# Designing a minibinder against a Phycisphaerae flavoprotein domain

Our target is the DNA/pantothenate metabolism flavoprotein C-terminal domain-containing protein from Phycisphaerae.

Target sequence: MTPSTSHEPRILITAGPTLEHLDPVRGILNRSSGKMGLALAKACSERGFPVQVLLGPVESSMQDEFRKHGQVAAYQTSGELEGLLAKFWPKHDLLFMAAAVSDLRPTEISESKLPRSAVSIQLEPVPDLLALLAKEWPSHGIRIGFALECEDQLLSRARKKLESKACHAIAANPLATVGSDAVSGTWITPEGQVALGQLEKSQYAVELLDRSLQLWSDESG

Starting minibinder: SEEEELDAKFFSKLGSLISLAAAKNRETGGSQRVTYTEAKVDEVDEEEVPADVGKEIYDFEKGRPV

A model of the two together, with the target as the first chain:
């Protein structure tokens, strides 16, 4: 008898950047390729899990890759992502919040093309989407966050994010490994932390999935 | 064209300024104001922008960053 498999979790993944409109012809874009989210989607689909992906503006070849591994609903802005999360999260059980959501967005979008020499832009914080989900659905599912920080502040900042985002775990990666095929991540929960060692990105995604499934099993059983 | 090149240069610099505002937001939290004019804009060291807060200005007509 496997008590951890009373039912299969419905998996939701966010991936890619957000795009915050500035004027009719330009927007503010976080840099993100979506590669971590894709690695997670691949790991999930190869295990036979149905996957829903909420996908930001990434290259079309990357969009095609995501569609091989799950259903895709696209977003552009942080506000659109918030709306999709409100729609999809109550119908899912395990969230990987791997999207690179902007810290800031314009308070107002210019109705006309901004001139070169007269730009003054008021920016406001983007709401913390994981924290919002935890507030709206406090007893629902398992939520996994991601942190990318300088090595000297990685664990302290990731632990603060675990608390402020009210998520069940944070996968923390050092900034120095950006663009590398290998990841030296740390898994952080309220109970402690585990260095996962240096792993290829596909292996790292499998490790994150296994640990997330354990959290799901513990919650369910 | 020359006008398009001037626009691209200006808005690329604006992207750098917004990135620095985001870095400051991580330290202070809250709203930020970014002004880019010829006069008295605080000079920013673009090399000090952490990669994890880097932002670009996206050009909808070209379908790519400026």
């Amino acid at each position: 008898m496997t008590p951890s498999t009373s039912h299969e979790p419905r998996i939701l993944i966010t991936a890619g950047p957000t795009l915050e409109h500035l004027d009719p012809v330009r927007g503010i874009l976080n840099r993100s390729s979506g590669k971590m989210g894709l690695a997670l989607a691949k790991a999930c689909s190869e295990r036979g899990f149905p996957v829903q992906v909420l996908l930001g503006p990434v290259e079309s070849s990357m969009q095609d890759e995501f569609r091989k591994h799950g259903q895709v609903a696209a977003y552009q802005t942080s506000g659109e992502l918030e709306g999709l999360l409100a729609k999809f999260w109550p119908k899912h059980d395990l969230l990987f919040m791997a999207a690179a959501v902007s810290d800031l967005r314009p308070t107002e979008i210019s109705e006309s093309k901004l001139p070169r020499s007269a730009v003054s832009i008021q920016l406001e914080p983007v709401p913390d989407l994981l924290a919002l989900l935890a507030k709206e659905w406090p007893s629902h599912g398992i939520r996994i966050g991601f942190a990318l920080e300088c090595e000297d502040q990685l664990l302290s900042r990731a632990r603060k994010k675990l608390e402020s985002k009210a998520c069940h775990a944070i996968a923390a990666n050092p900034l120095a490994t950006v663009g590398s095929d290998a990841v030296s991540g740390t898994w952080i929960t309220p109970e402690g932390q585990v260095a996962l060692g240096q792993l290829e990105k596909s292996q790292y995604a499998v490790e994150l999935l296994d640990r997330s499934l354990q959290l799901w099993s513990d919650e369910s059983g | 064209s020359e006008e398009e090149e001037l626009d691209a240069k200006f808005f690329s610099k604006l992207g750098s300024l917004i990135s620095l505002a985001a870095a400051k937001n991580r330290e202070t939290g809250g709203s930020q104001r970014v002004t880019y004019t010829e006069a008295k804009v605080d000079e920013v060291d673009e090399e000090e922008v952490p990669a994890d807060v880097g932002k670009e200005i996206y050009d909808f007509e070209k379908g790519r960053p400026v």

Every structure and binding outcome here is a computer prediction, and none has been measured.

## The first helix and the two strands

We begin with D7N/F10L/E56N, and by the model this design is far less likely to bind than the starting binder, our reference. Originally, D7 in the binder's first helix forms a salt bridge with target R116, while F10 lies against target R116, S117 and V119. E56, on the binder's second strand, pairs with target R31. The changes remove both negative charges and an aromatic ring, but the variant cannot be placed reliably, so we cannot say which loss matters.

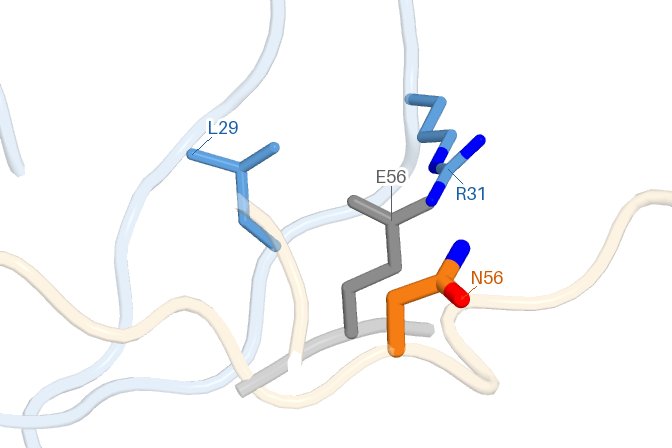
E56N beside target L29 and R31, with the old side chain in gray, the new one in orange and the target's residues in blue. Each close-up shows one of several predicted models, with close polar atoms joined by dashes; the text goes by what most predictions agree on, which may be fewer bonds.

Now take F10D alone, which is expected to reduce affinity sharply. Again, the binder's position is uncertain. Aspartate might look like a good partner for target R116, but arginine also has a hydrocarbon stem, and target V119 is nonpolar. The likely explanation is that a small, charged group cannot cover that surface as the ring does.

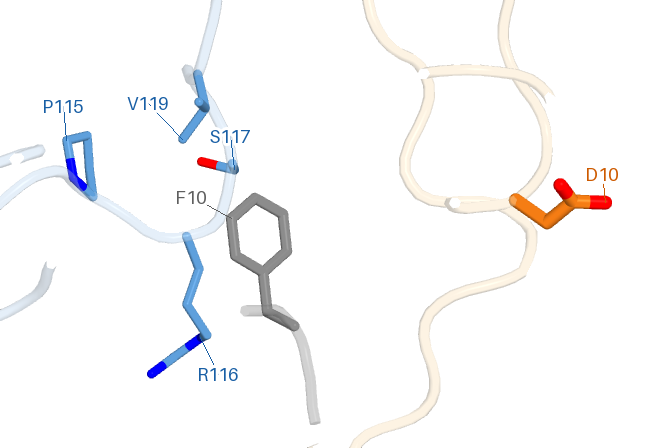
F10D laid onto the reference's pose, with target P115, R116, S117 and V119.

With L6Y/I18R/I57V, the modelled interaction gets much weaker, and no dependable arrangement emerges. In the reference, binder L6 rests on target R116, I18 further along the helix meets target I28 and L123, and I57 on the second strand touches target L22 and R26. Burying arginine between hydrophobic residues is usually costly, which makes I18R a suspect, though its effect is not isolated.

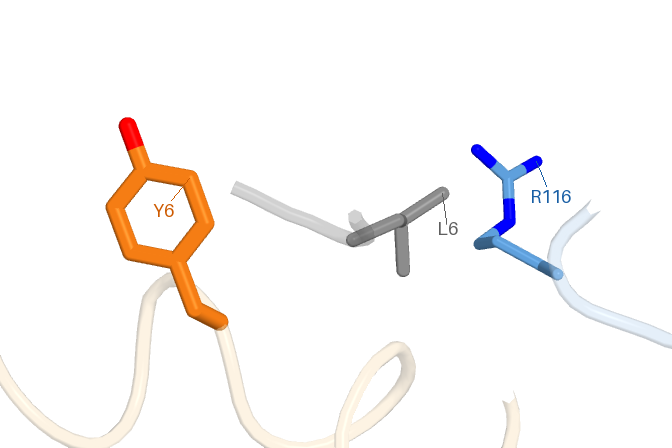
L6Y laid onto the reference's pose, next to target R116.

Next comes T35D, on the binder's first strand, and it is expected to enhance affinity. Threonine only grazes target V119 and S120, whereas aspartate hydrogen-bonds to S120. Elsewhere, binder E38 gains a salt bridge with target R116, and binder R26 loses one with target E149. A carboxylate is a good acceptor for a serine hydroxyl, so the new bond plausibly helps, perhaps along with those wider adjustments. We carry T35D forward in the new reference.

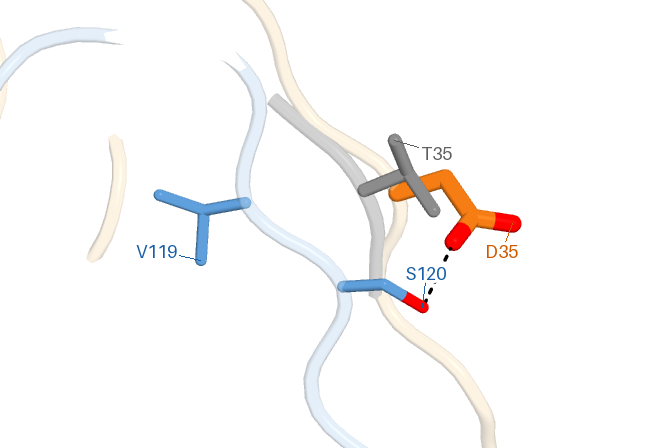
T35D with target V119 and S120.

R33L/K55Y/I57Y alters both strands and leaves the design far less likely to bind, by the model. Leucine at binder position 33 gives up arginine's hydrogen bonds to target S120 and Q122, and binder D35 also loses its bond to S120. Yet the tyrosines find partners: Y55 hydrogen-bonds to target D103 in place of lysine's bond to target N30, and Y57 to target R26. Perhaps the losses on the first strand outweigh these gains. Notice that new contacts alone do not guarantee a better prediction.

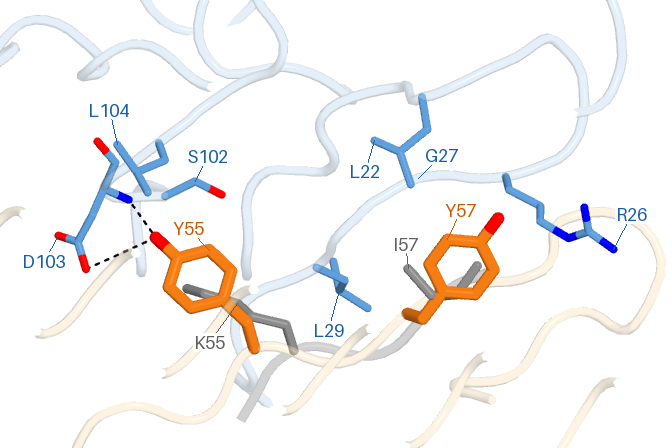
K55Y and I57Y among target L22, R26, G27, L29, S102, D103 and L104.

Back on the first helix, N25Q leaves predicted affinity about where it was. Both amides lean on target L104, so the extra length changes little locally. Binder D52 gains a salt bridge with target R157, while binder R33 loses its hydrogen bond to target S120. We keep N25.

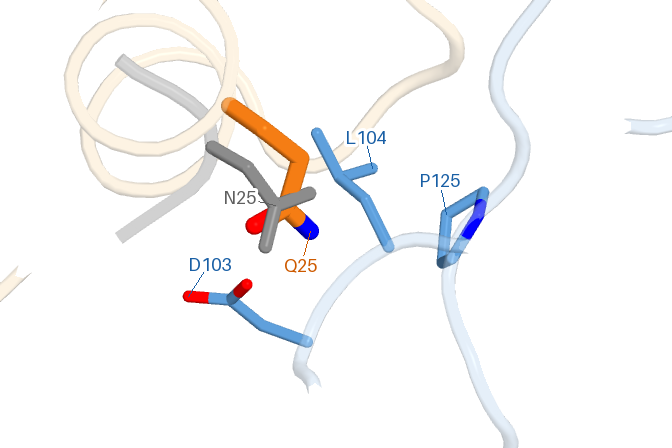
N25Q near target D103, L104 and P125.

With F11W/Y36L/K55A, the modelled interaction gets stronger. In the first helix, tryptophan keeps phenylalanine's contacts with target R26 and L114 and also reaches V119. Binder L36 preserves the main-chain hydrogen bond to target V119, which needs no tyrosine ring. Binder A55 surrenders lysine's hydrogen bond to target N30 and most of its contact with target I28. Meanwhile, binder R26 gains a salt bridge with target D103.

Fuller nonpolar coverage by tryptophan is an appealing explanation, but the changes arrive together and none can claim the credit. All three join T35D in the reference.

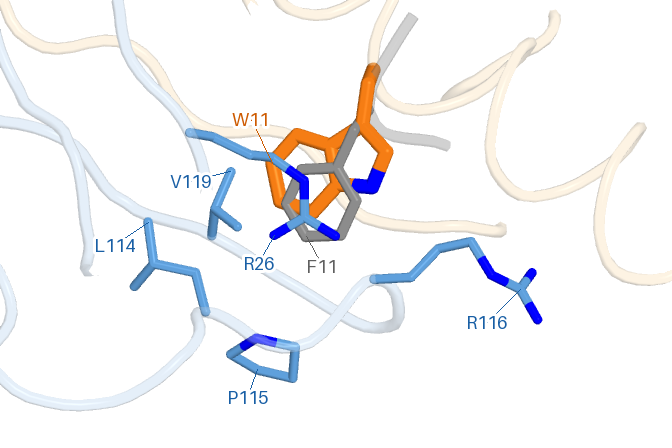
F11W against target R26, L114, P115, R116 and V119.

## Around target R31 and R116

L6K/T37E/G54Q is about as likely to bind as this new reference, by the model. Binder position 6 now only skims target R116, whether leucine or lysine. On the first strand, glutamate loosens threonine's contact with target A118. In the loop before the second strand, Q54 keeps glycine's backbone bond to target R31 and adds side-chain contact and hydrogen bonding there. These effects may cancel, or each may be small. The reference stands.

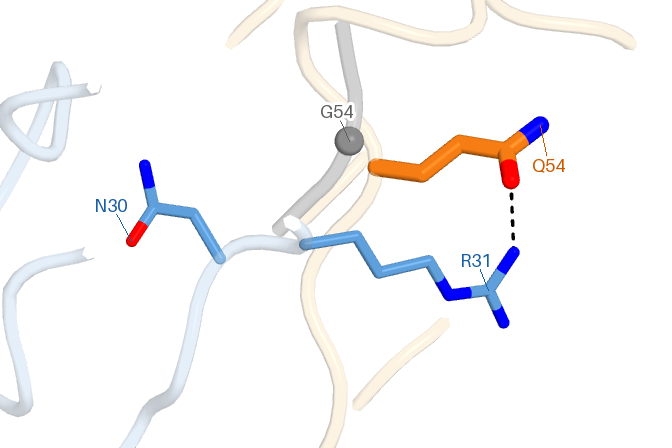
G54Q, from L6K/T37E/G54Q, with target N30 and R31.

What about E56L? The modelled interaction is essentially unchanged. Leucine loses the salt bridge with target R31, but still lies along that arginine and keeps the backbone hydrogen bond to target L29. This suggests that the charge pair contributes little, or that nonpolar contact makes up for it. E56 stays.

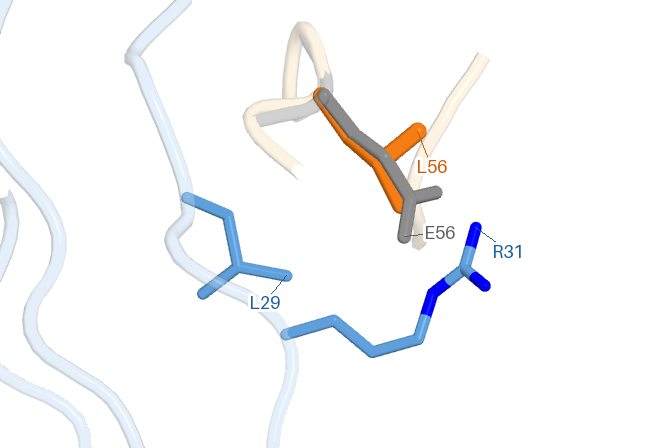
E56L with target L29 and R31.

The combination L6K/G30E/G54Q is expected to reduce affinity. Binder K6 remains at the fringe of target R116, and Q54 makes just the backbone bond to target R31. In the loop after the first helix, G30 lightly brushes target L104 and P125, while glutamate brushes only P125.

These small differences do not explain the result. Since L6K and G54Q are tolerated alongside T37E, suspicion falls on G30E. The loop may need glycine's flexibility, though that is an inference.

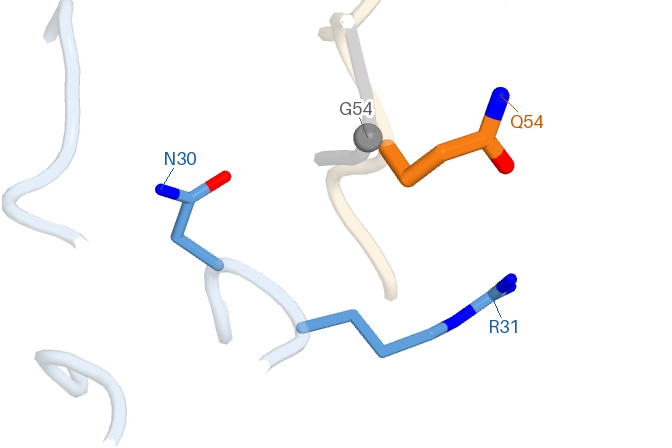
G54Q, from L6K/G30E/G54Q, with target N30 and R31.

G54Q by itself makes no appreciable difference to expected affinity. The backbone bond to target R31 persists, glutamine settles against that arginine, and binder R33 gains a hydrogen bond to target Q122. The extra contact apparently buys little, so we retain glycine.

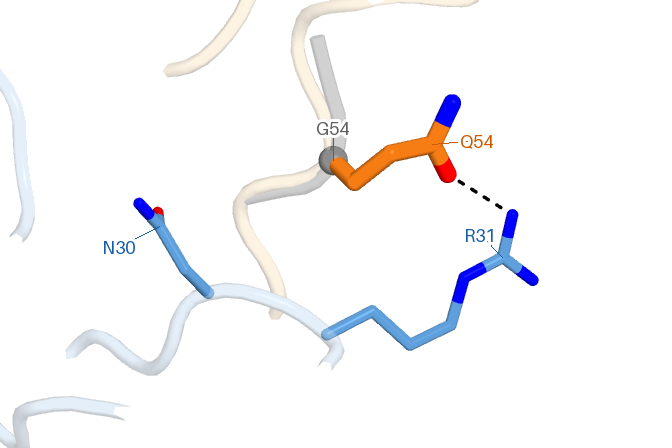
G54Q alone, with target N30 and R31.

Near the start of the helix, L6I leaves the design no more or less likely to bind, by the model. Isoleucine sits more closely against target R116 than leucine does, but binder E38 loses its packing against the same residue. This may simply trade one contact for another, and we keep L6.

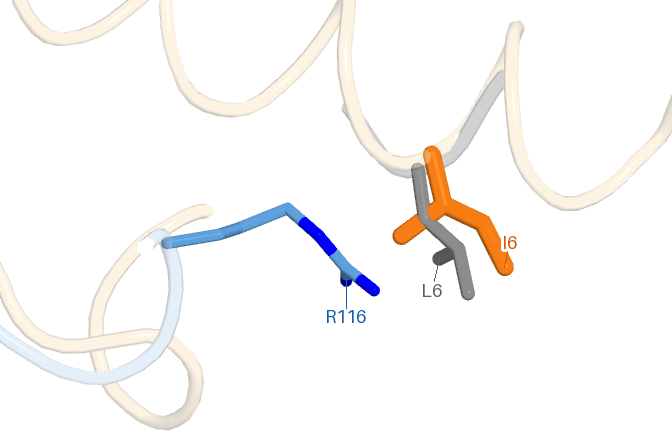
L6I beside target R116.

With E56Q, the modelled interaction holds steady. Glutamine has nearly glutamate's shape without its charge, so the salt bridge to target R31 goes, while contact with that side chain and the backbone bond to target L29 remain. As with leucine, the charge seems dispensable. The change is not adopted.

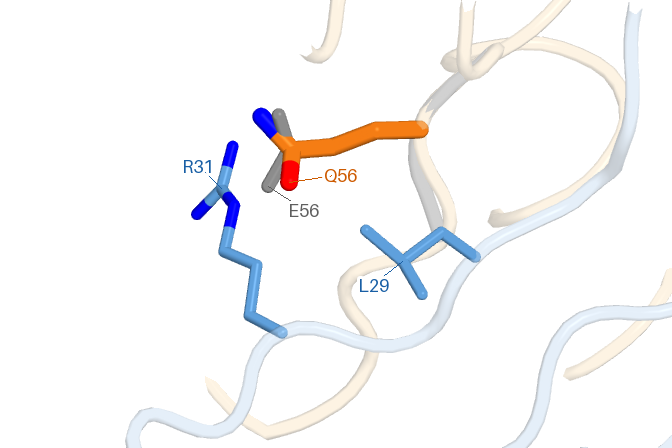
E56Q with target L29 and R31.

G54M is expected to have little effect on affinity. Methionine lays its flexible side chain against target R31, but the backbone hydrogen bond to that residue disappears. Either the new contact compensates or the bond is of minor importance. Glycine remains in the reference.

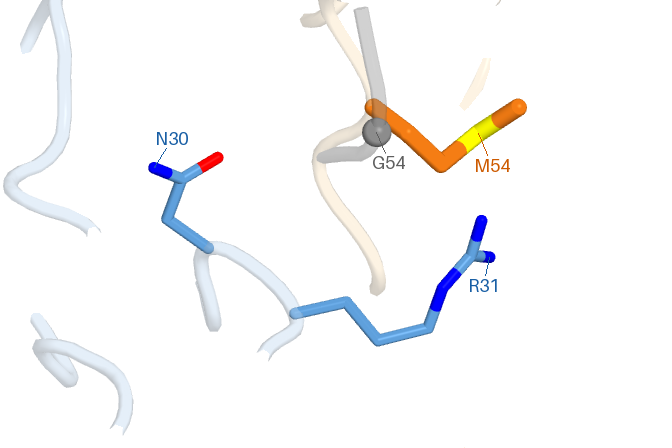
G54M with target N30 and R31.

One position along, A55D makes the modelled interaction weaker. Alanine has only glancing contact with target I28, L29 and N30. Aspartate presses against the nonpolar I28 and brings its negative charge close to target D103. Repulsion, together with the cost of shielding a carboxylate from water, probably accounts for the loss. We keep alanine.

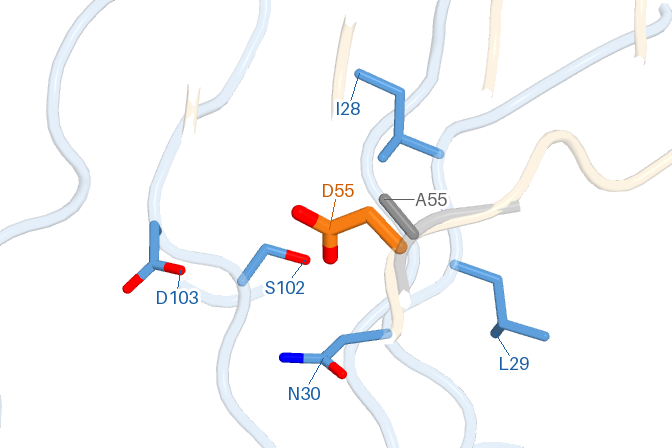
A55D among target I28, L29, N30, S102 and D103.

For L6S, predicted affinity stays much the same, and the reference is retained. Neither leucine nor the small, polar serine makes much contact with target R116. Taken with isoleucine, this suggests that binder position 6 is peripheral.

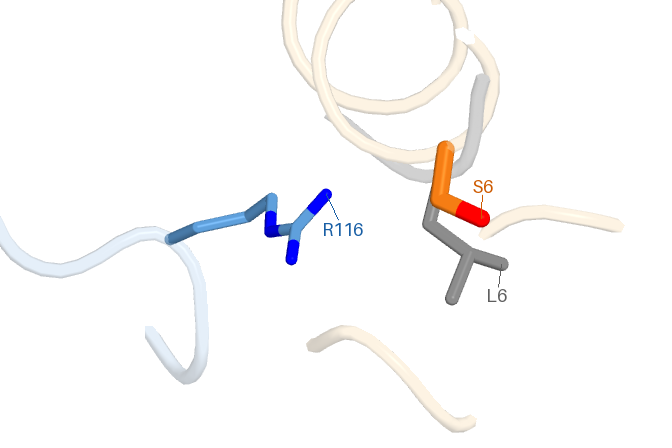
L6S beside target R116.

## The whole interface

The best design overall is F11W/T35D/Y36L/K55A. By the model, it is far more likely to bind than the starting binder, and its interface is predicted with confidence.

Final sequence: SEEEELDAKFWSKLGSLISLAAAKNRETGGSQRVDLTEAKVDEVDEEEVPADVGAEIYDFEKGRPV

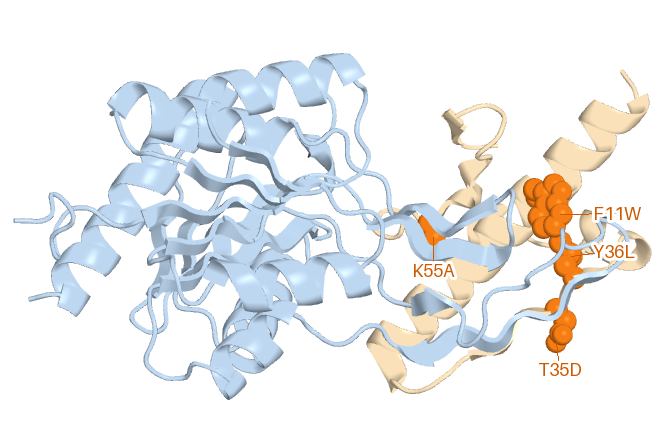
The final complex, with the target in pale blue, the binder in pale orange and the side chains that differ from the start as orange spheres.

So what does this target want? The predictions favor a hydrophobic face on the binder's first helix. Aromatic F10 and W11 cover the region around target L114, R116 and V119, while aliphatic L14 and I18 continue across target V119, I121, L123 and I28. Acidic binder residues E3, D7 and E38 pair with target R116, although their separate contributions are untested.

The binder's strands attach through backbone hydrogen bonds: positions 32, 34 and 36 to target L123, I121 and V119, and positions 56 and 58 to target L29 and G27. On the first strand, the predictions favor hydrogen-bonding partners for target S120, namely aspartate at 35 and possibly arginine at 33. On and just beyond the second, binder Y58 and F60, never varied here, supply aromatic contact around target L19, and alanine suffices at 55.

Binder positions 6, 54 and 56 accept several side chains without predicted gain. What the predictions disfavor most clearly is aspartate in place of the ring at 10, or at 55 near target D103. More tentatively, they argue against arginine at 18, glutamate at 30, and combining leucine at 33 with tyrosines at 55 and 57.